Tuning a minibinder against a bacterial hydrogenase maturation protease

The starting design is a helical minibinder of 69 residues that rests against helices and neighboring loops of its target, a bacterial hydrogenase maturation protease. All structures and binding outcomes here are computed, not measured.

Target sequence: MKTLVIGLGNPILTDDGVGVYVAWAVRNALPPEADVDVIELSLGGLSLMEAMVGYERVILVDALLAPPEEAGQVVQFNAGHLPATLNSASAHDVDLPTALQVGRRLGASLPDDENIQIVAIKAHEVLTFGGSPTPPVRAAIPEATVRVLGLLGVLLDPAGGDESVPSRPTVNGGSDGLS

Starting binder sequence: MEPSVASALNELIDRFDDAEEAAEYFKENYPDLYQRFRSDDDDFFGEYADEFFVAAFAELARLKEARKQ

A model of the two together, with the target as the first chain:
Amino acid sequence: MKTLVIGLGNPILTDDGVGVYVAWAVRNALPPEADVDVIELSLGGLSLMEAMVGYERVILVDALLAPPEEAGQVVQFNAGHLPATLNSASAHDVDLPTALQVGRRLGASLPDDENIQIVAIKAHEVLTFGGSPTPPVRAAIPEATVRVLGLLGVLLDPAGGDESVPSRPTVNGGSDGLS
Amino acid sequence: MEPSVASALNELIDRFDDAEEAAEYFKENYPDLYQRFRSDDDDFFGEYADEFFVAAFAELARLKEARKQ
Repeated sequence: MKTLVIGLGNPILTDDGVGVYVAWAVRNALPPEADVDVIELSLGGLSLMEAMVGYERVILVDALLAPPEEAGQVVQFNAGHLPATLNSASAHDVDLPTALQVGRRLGASLPDDENIQIVAIKAHEVLTFGGSPTPPVRAAIPEATVRVLGLLGVLLDPAGGDESVPSRPTVNGGSDGLS
Repeated sequence: MEPSVASALNELIDRFDDAEEAAEYFKENYPDLYQRFRSDDDDFFGEYADEFFVAAFAELARLKEARKQ
């Protein structure tokens, strides 16, 4: 299955860069025989859609704008179920579902919506210049990296892989009280 | 056969019950992988590498337990 991992965001905007850090960590962790391309983008919409052409699956890693008390939570969904705050701060202002629809009507070979998976990190500080993520978002980077590697089938026994896990079976992002 | 970070995570999660112990073993026994991850031009990971691997092993352990349920 030809798979693309895209880290989306801008590292000079504090938490908006989190997808890029996760993509870098994924690229450095992959075994050399993995048939997975990893790229970083700071533009969404048509540029993002064009990057997906020719892939059977895409895993997008991005910040999801959220209140400060939710910062650092990692959530997963697919392109058929995009919250309005994806691509944080309107820096990626072009509507991804619209760009996908345009590309498909023009005959581009794009994955189906359920094969465009999003690993999103909730973040609040997305418009402030800063060269590193805030502490709660920084702490989410290893969790998101492991989640992406798990989706790629390179962690744990592949026979036990679960290609349809949109959420954690037990709740906890570390513990508890917030489930 | 050269190990990768992903293959080391797989190997060590089955050998250690504790994420900090697994991360310390990885640092000591896969120094080339650790140094490559740590010495990339991205200043962020250079000083974050120890925290990164402890948290990565902890999350992998959570995923392993969730698959048993």

The binder's fourth helix lays F44, F45, Y48 and F52 across a surface formed by target Y21, W24, A25, R138, I141, P142 and T145. Farther along, binder E59 sits by target E143 and R147, and binder L60 meets target V146, L155 and L156. The first helix lies against target A29 and the loop around V154, while the third brings binder F37 and D40 to the target helix bearing W24.

Each round mutates the incumbent, the best binder so far, and is compared with it.

What does F45L+F52G do to the fourth helix? It is predicted to impair binding severely, and the model finds no reliable placement for the binder. F45 covers target Y21, W24, A25 and I141, while F52 spans target A25, I141, P142 and T145. Leucine shrinks one side chain and glycine removes the other, probably costing both buried surface and helix stability. The starting design stays.

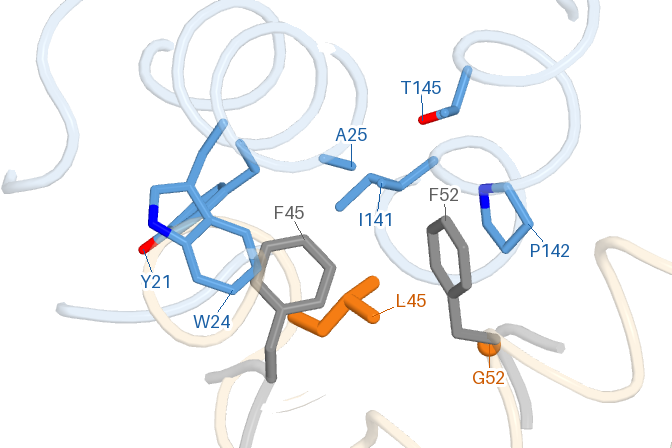
F45L+F52G overlaid on the earlier pose near target Y21, W24, I141 and P142, with old side chains gray, new ones orange and target residues blue. Each close-up shows one of several predicted models, with close polar atoms joined by dashes; some don't hold up in repeat predictions, and the text doesn't count them.

How does M1P+N10R fare, near the binder's N terminus? This variant is expected to be a stronger binder and becomes the incumbent. Position 1 has no lasting target contact either way. In the first helix, R10 gives up the asparagine's hydrogen bond to the target L156 backbone, keeps the one to V154, still touches L155, and adds a salt bridge to target D157. Binder R67 also gains a hydrogen bond to that aspartate's backbone. The new charge pairing is a plausible cause, though the mutations are not tested separately.

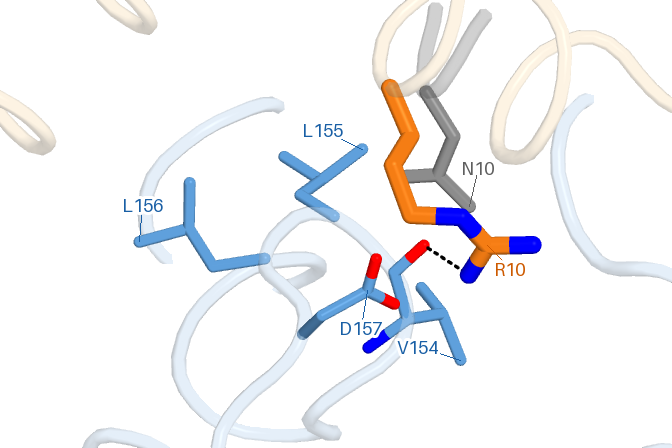
N10R beside target V154, L155, L156 and D157.

What about R10K+A56L? The pair is inferior by the score and is dropped. Lysine keeps the charge but only grazes target V154 and L155, without the arginine's hydrogen bond or salt bridge. In the fourth helix, L56 presses against target P142, T145 and V146, a patch that alanine hardly reaches. The binder shifts, however, separating its F45 from target I141, its E59 from target R147 and its L60 from target L156. Those losses may outweigh the added packing.

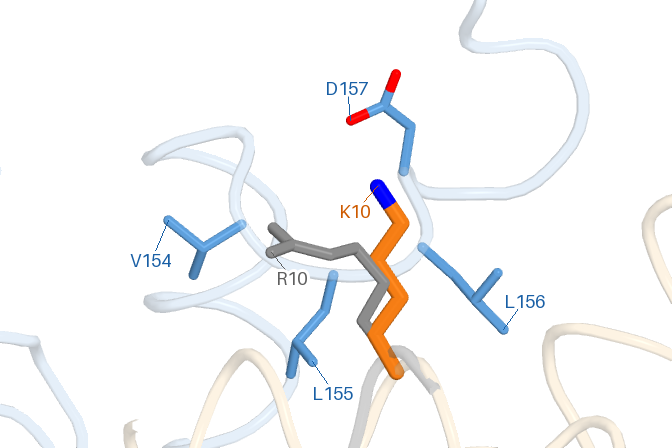
R10K with target V154, L155, L156 and D157.

And R10K+A56I? Predicted binding is about unchanged, so the incumbent stays. K10 again makes little contact, and I56 reaches the same target residues as leucine. The pose moves, and binder F45, E59 and K64 lose contacts, but binder R36 now hydrogen bonds to the target N28 backbone and binder Y48 meets target I141. Only position 56 differs from the previous variant, which suggests that isoleucine's shape fits better than leucine's in this setting.

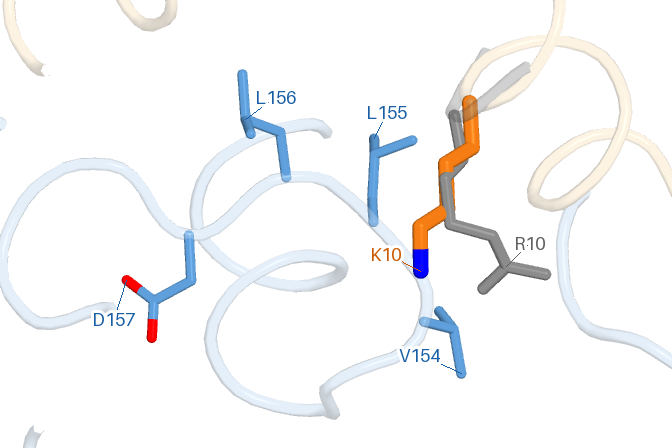
R10K next to the target loop from V154 to D157.

What happens with A6F+D40L, in the first and third helices? The pair is predicted to destabilize the complex greatly and is discarded. A6 tucks against target V154 and makes a backbone hydrogen bond with target A29. F6 loses both and lies against target L149 and L155 instead. L40 gives up the aspartate's hydrogen bond and contact with target W24, only brushing N28. The binder moves, and its L9 and F37 lose their partners. The large ring may pry open a close fit, but either mutation could contribute.

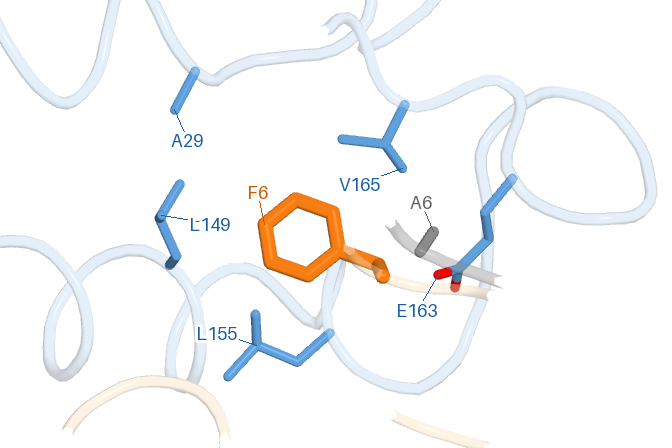
A6F near target A29, L149 and L155, with the old binder overlaid on the new pose.

How does F45M do alone? It is roughly level by the score and is not kept. Methionine still touches target Y21 and W24 but not A25 or I141, and as the pose shifts, binder R67 loses its hydrogen bond to target D157. A flexible hydrophobic chain apparently does enough here to stand in for the ring.

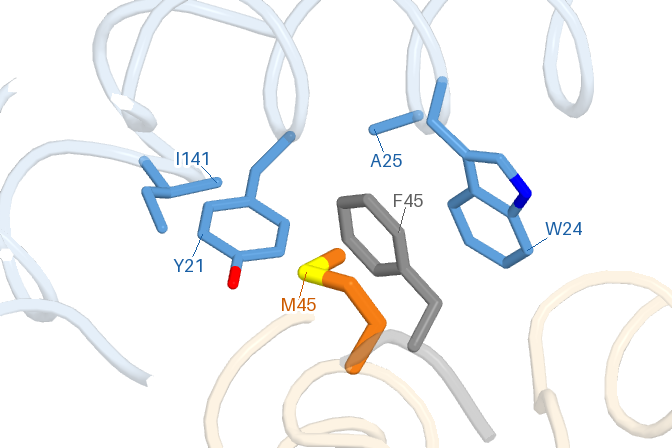
F45M among target Y21, W24, A25 and I141.

What comes of F52Y+A66V, both in the fourth helix? The variant is far less likely to bind, by the model, which cannot settle on a pose, and the incumbent stands. A66 has no consistent target contact, whereas F52 sits among target A25, I141, P142 and T145. Tyrosine's hydroxyl may be hard to accommodate on that mostly nonpolar surface, though valine is also a poorer helix former than alanine.

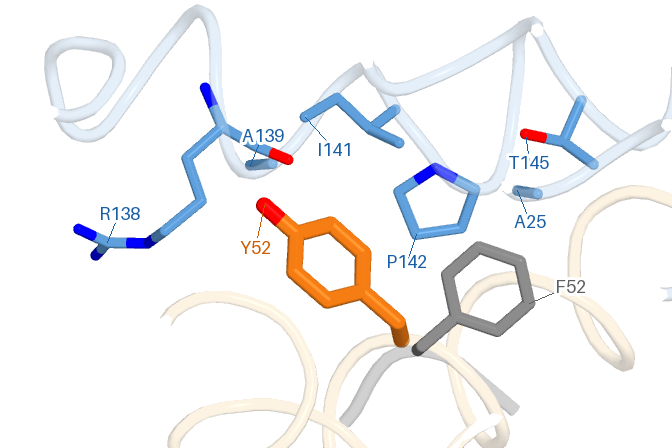
F52Y overlaid on the earlier pose near target A25, I141, P142 and T145.

Where does R15E+E59A lead? It is predicted to improve binding, and both mutations carry forward. Position 15, in the first helix, stays clear of the target. E59 forms a salt bridge with target R147 but also lies near the like charge of target E143. In a shifted pose, A59 keeps contact with target E143 and V146 and has neither charge interaction. Relieving the repulsion may be worth more than the salt bridge, although R15E could also help indirectly.

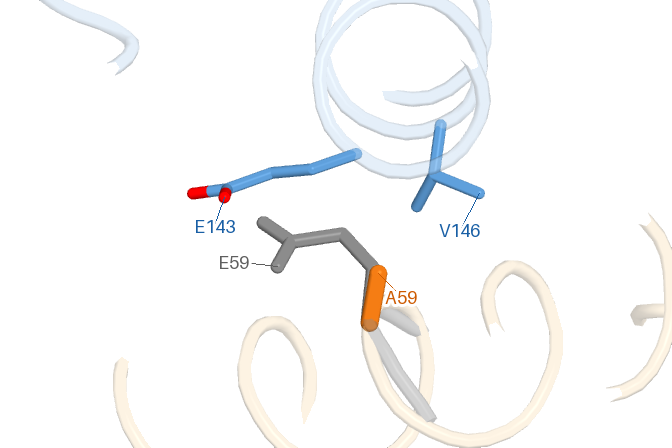
E59A beside target E143 and V146, with the old binder overlaid on the new pose.

What does D40I do in the third helix? This single mutation is predicted to stabilize the complex, giving a new incumbent. By now D40 touches target W24 without hydrogen bonding to it. Isoleucine lies against both W24 and target N28, and a nonpolar side chain plausibly suits the tryptophan better than a carboxylate does. Binder Y48 gains a hydrogen bond to target R138, while binder F37, F44 and F45 lose contact with target A25, P133 and I141, respectively.

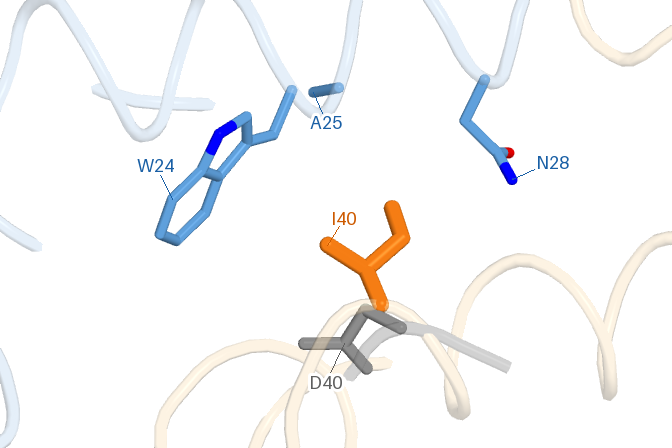
D40I with target W24, A25 and N28.

How does I40M+F45S compare? Expected binding is much the same, and the incumbent is retained. M40 touches target A25 as well as W24 and N28, while S45 leaves the target altogether. Binder D41 moves against target W24 and binder D43 hydrogen bonds to target Y21, though binder F44 loses target R138 and I141 and binder Y48 loses its hydrogen bond. Neighbors seem able to compensate for the missing ring at position 45.

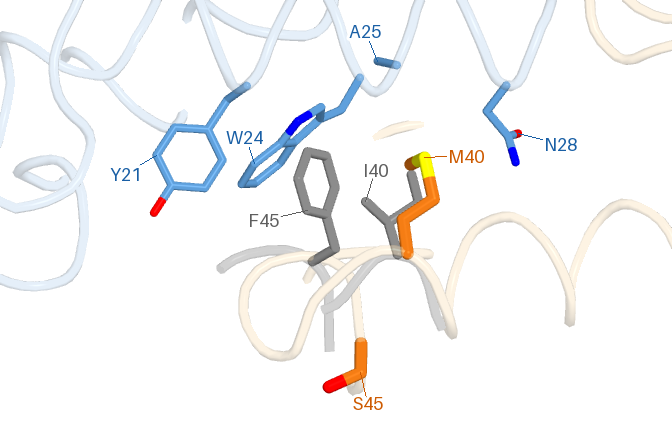
I40M+F45S near target Y21, W24, A25 and N28.

What about F52N on its own? It is expected to be a much weaker binder, with no dependable pose, and is rejected. A small polar amide replaces the ring spanning target A25, I141, P142 and T145, presumably leaving that surface poorly covered. Because nothing else changes, this round ties the loss directly to position 52.

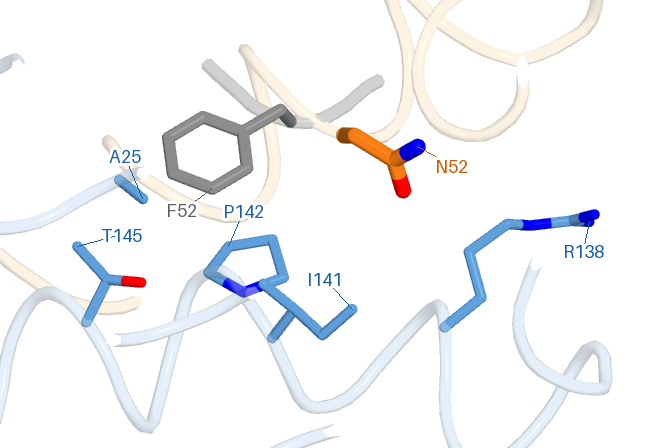
F52N overlaid on the earlier pose among target A25, I141, P142 and T145.

What is the effect of I40V+R62W? The variant is far inferior by the score, lacks a credible pose and is set aside. Valine shortens the side chain resting on target W24 and N28. Tryptophan replaces a fourth-helix arginine that only skims target E143, exchanging a positive charge for bulk near an acid. The contacts do not reveal which change matters more.

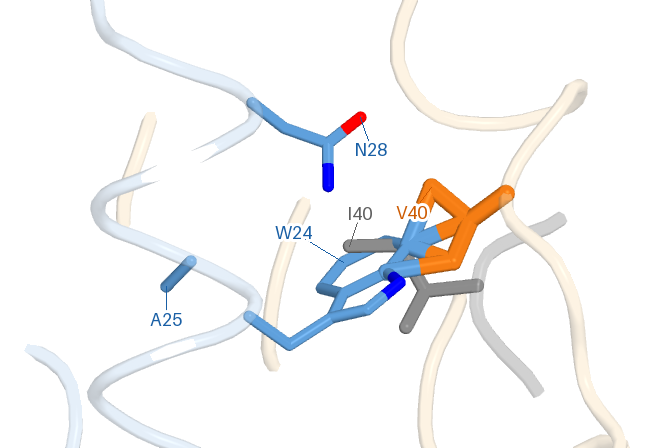
I40V beside target W24, A25 and N28.

How does V54G+A59E turn out? It is predicted to impair binding, so the incumbent stays. E59 regains its salt bridge to target R147 along with its closeness to target E143, and binder L63 loses contact with target L156. That fits the idea that glutamate is a net cost here. Still, glycine at position 54 may loosen the fourth helix even though neither it nor valine holds a target contact.

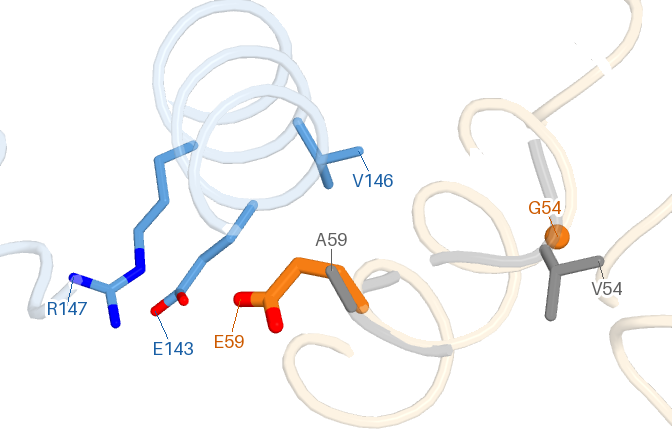
A59E+V54G, shown with target E143, V146 and R147.

What does the model make of F52M+L60E? The pair is predicted to destabilize the complex sharply, leaving no trustworthy pose, and is dropped. Methionine is hydrophobic but lacks the broad ring that covers target I141 and P142. Glutamate brings a charge to where L60 nestles among target V146, L155 and L156, all nonpolar. Either could be damaging, so methionine at position 52 cannot be judged alone.

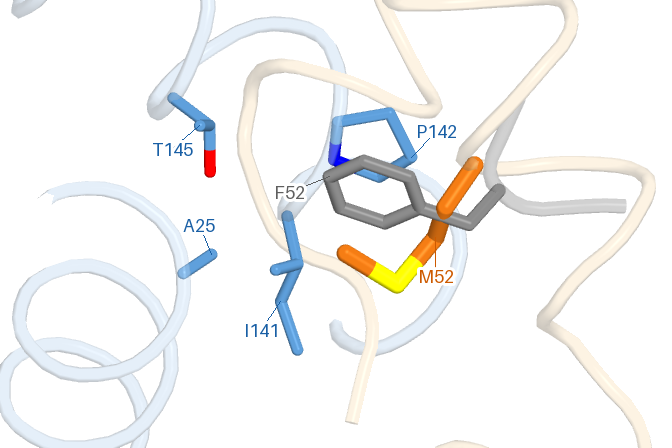
F52M overlaid on the earlier pose near target A25, I141, P142 and T145.

And what of V5T+E51D? By the model, this variant is much less likely to bind and has no clear placement, so it is not adopted. Threonine adds polarity where V5, in the first helix, touches target A29. Aspartate shortens a fourth-helix residue that scarcely reaches target R138. Such modest contacts do not explain so large a drop, though aspartate's lower helix propensity may play a part.

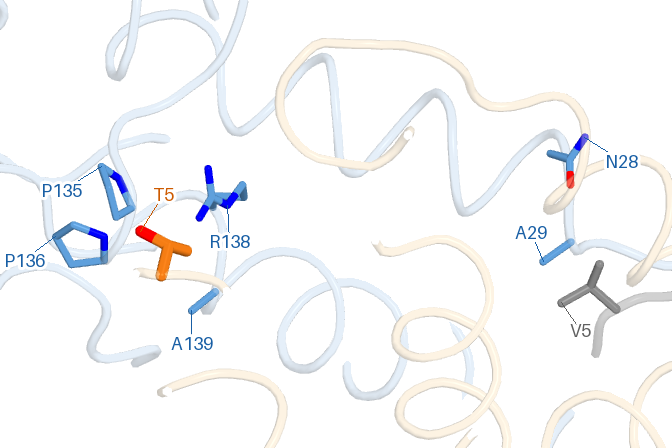
V5T overlaid on the earlier pose, with target residues including N28, A29 and R138.

What follows from R67E, a charge reversal at the end of the fourth helix? Predicted binding hardly changes, and R67 is kept. The pose shifts, but glutamate leans on target L156 as arginine does. That contact probably uses the nonpolar stem of either side chain, making the charge unimportant.

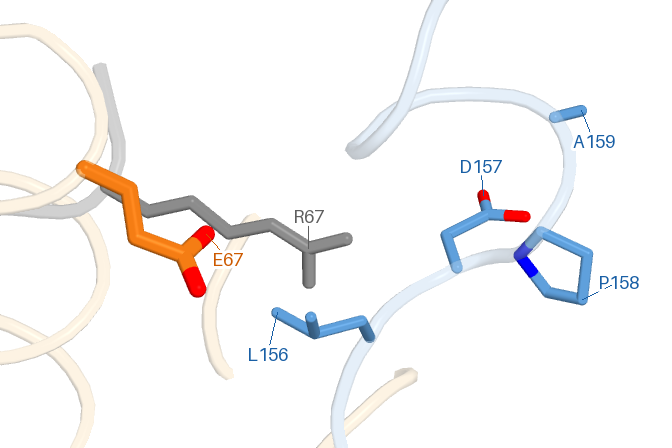
R67E alongside target L156, D157, P158 and A159.

How does L9I+A56D fare? It is expected to be a far weaker binder, the model cannot place it with confidence, and the incumbent holds. Isoleucine reshapes the first-helix contact between L9 and target L155. Aspartate puts a charge beside target P142 and V146, not far from acidic E143. That seems a poor match for a spot that accommodates isoleucine, but the two mutations are not separated.

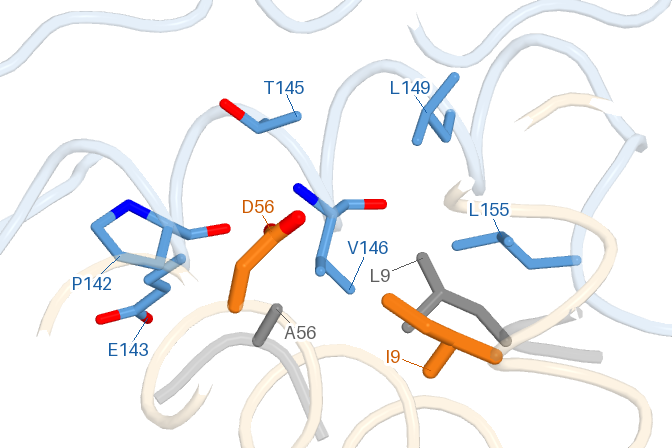
L9I+A56D overlaid on the earlier pose near target P142, E143, V146 and L155.

The best design overall carries M1P+N10R+R15E+D40I+E59A. It is far superior to the starting design by the score, and its interface is predicted with confidence.

Final binder sequence: PEPSVASALRELIDEFDDAEEAAEYFKENYPDLYQRFRSIDDDFFGEYADEFFVAAFAALARLKEARKQ

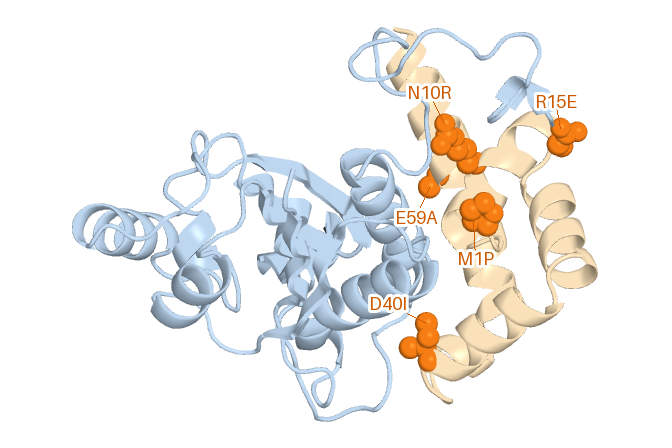
The final complex, with the target pale blue, the binder pale orange and side chains that differ from the start as orange spheres.

The predictions favor a largely hydrophobic face on the binder's fourth helix. The clearest preference is phenylalanine at position 52, over target A25, I141, P142 and T145: every variant replacing it does far worse, although only asparagine is tested alone. Binder F44 and Y48 flank target R138, and L60 meets target V146, L155 and L156. Positions 45 and 67 are more forgiving. In the third helix, isoleucine at position 40 is favored over aspartate against target W24 and N28.

In the first helix, the best design keeps small A6 close to target A29 and V154, with nonpolar V5 and L9 beside it. Arginine at position 10 arrives in a favored pair and still touches target L155, but its salt bridge is absent from the final model and should not be counted on.

On evidence from paired mutations, the predictions lean against bulk at binder position 6, glycine within the fourth helix, and acidic residues at positions 56 and 60. At position 59, next to target E143, they favor small, neutral alanine, even at the price of a salt bridge.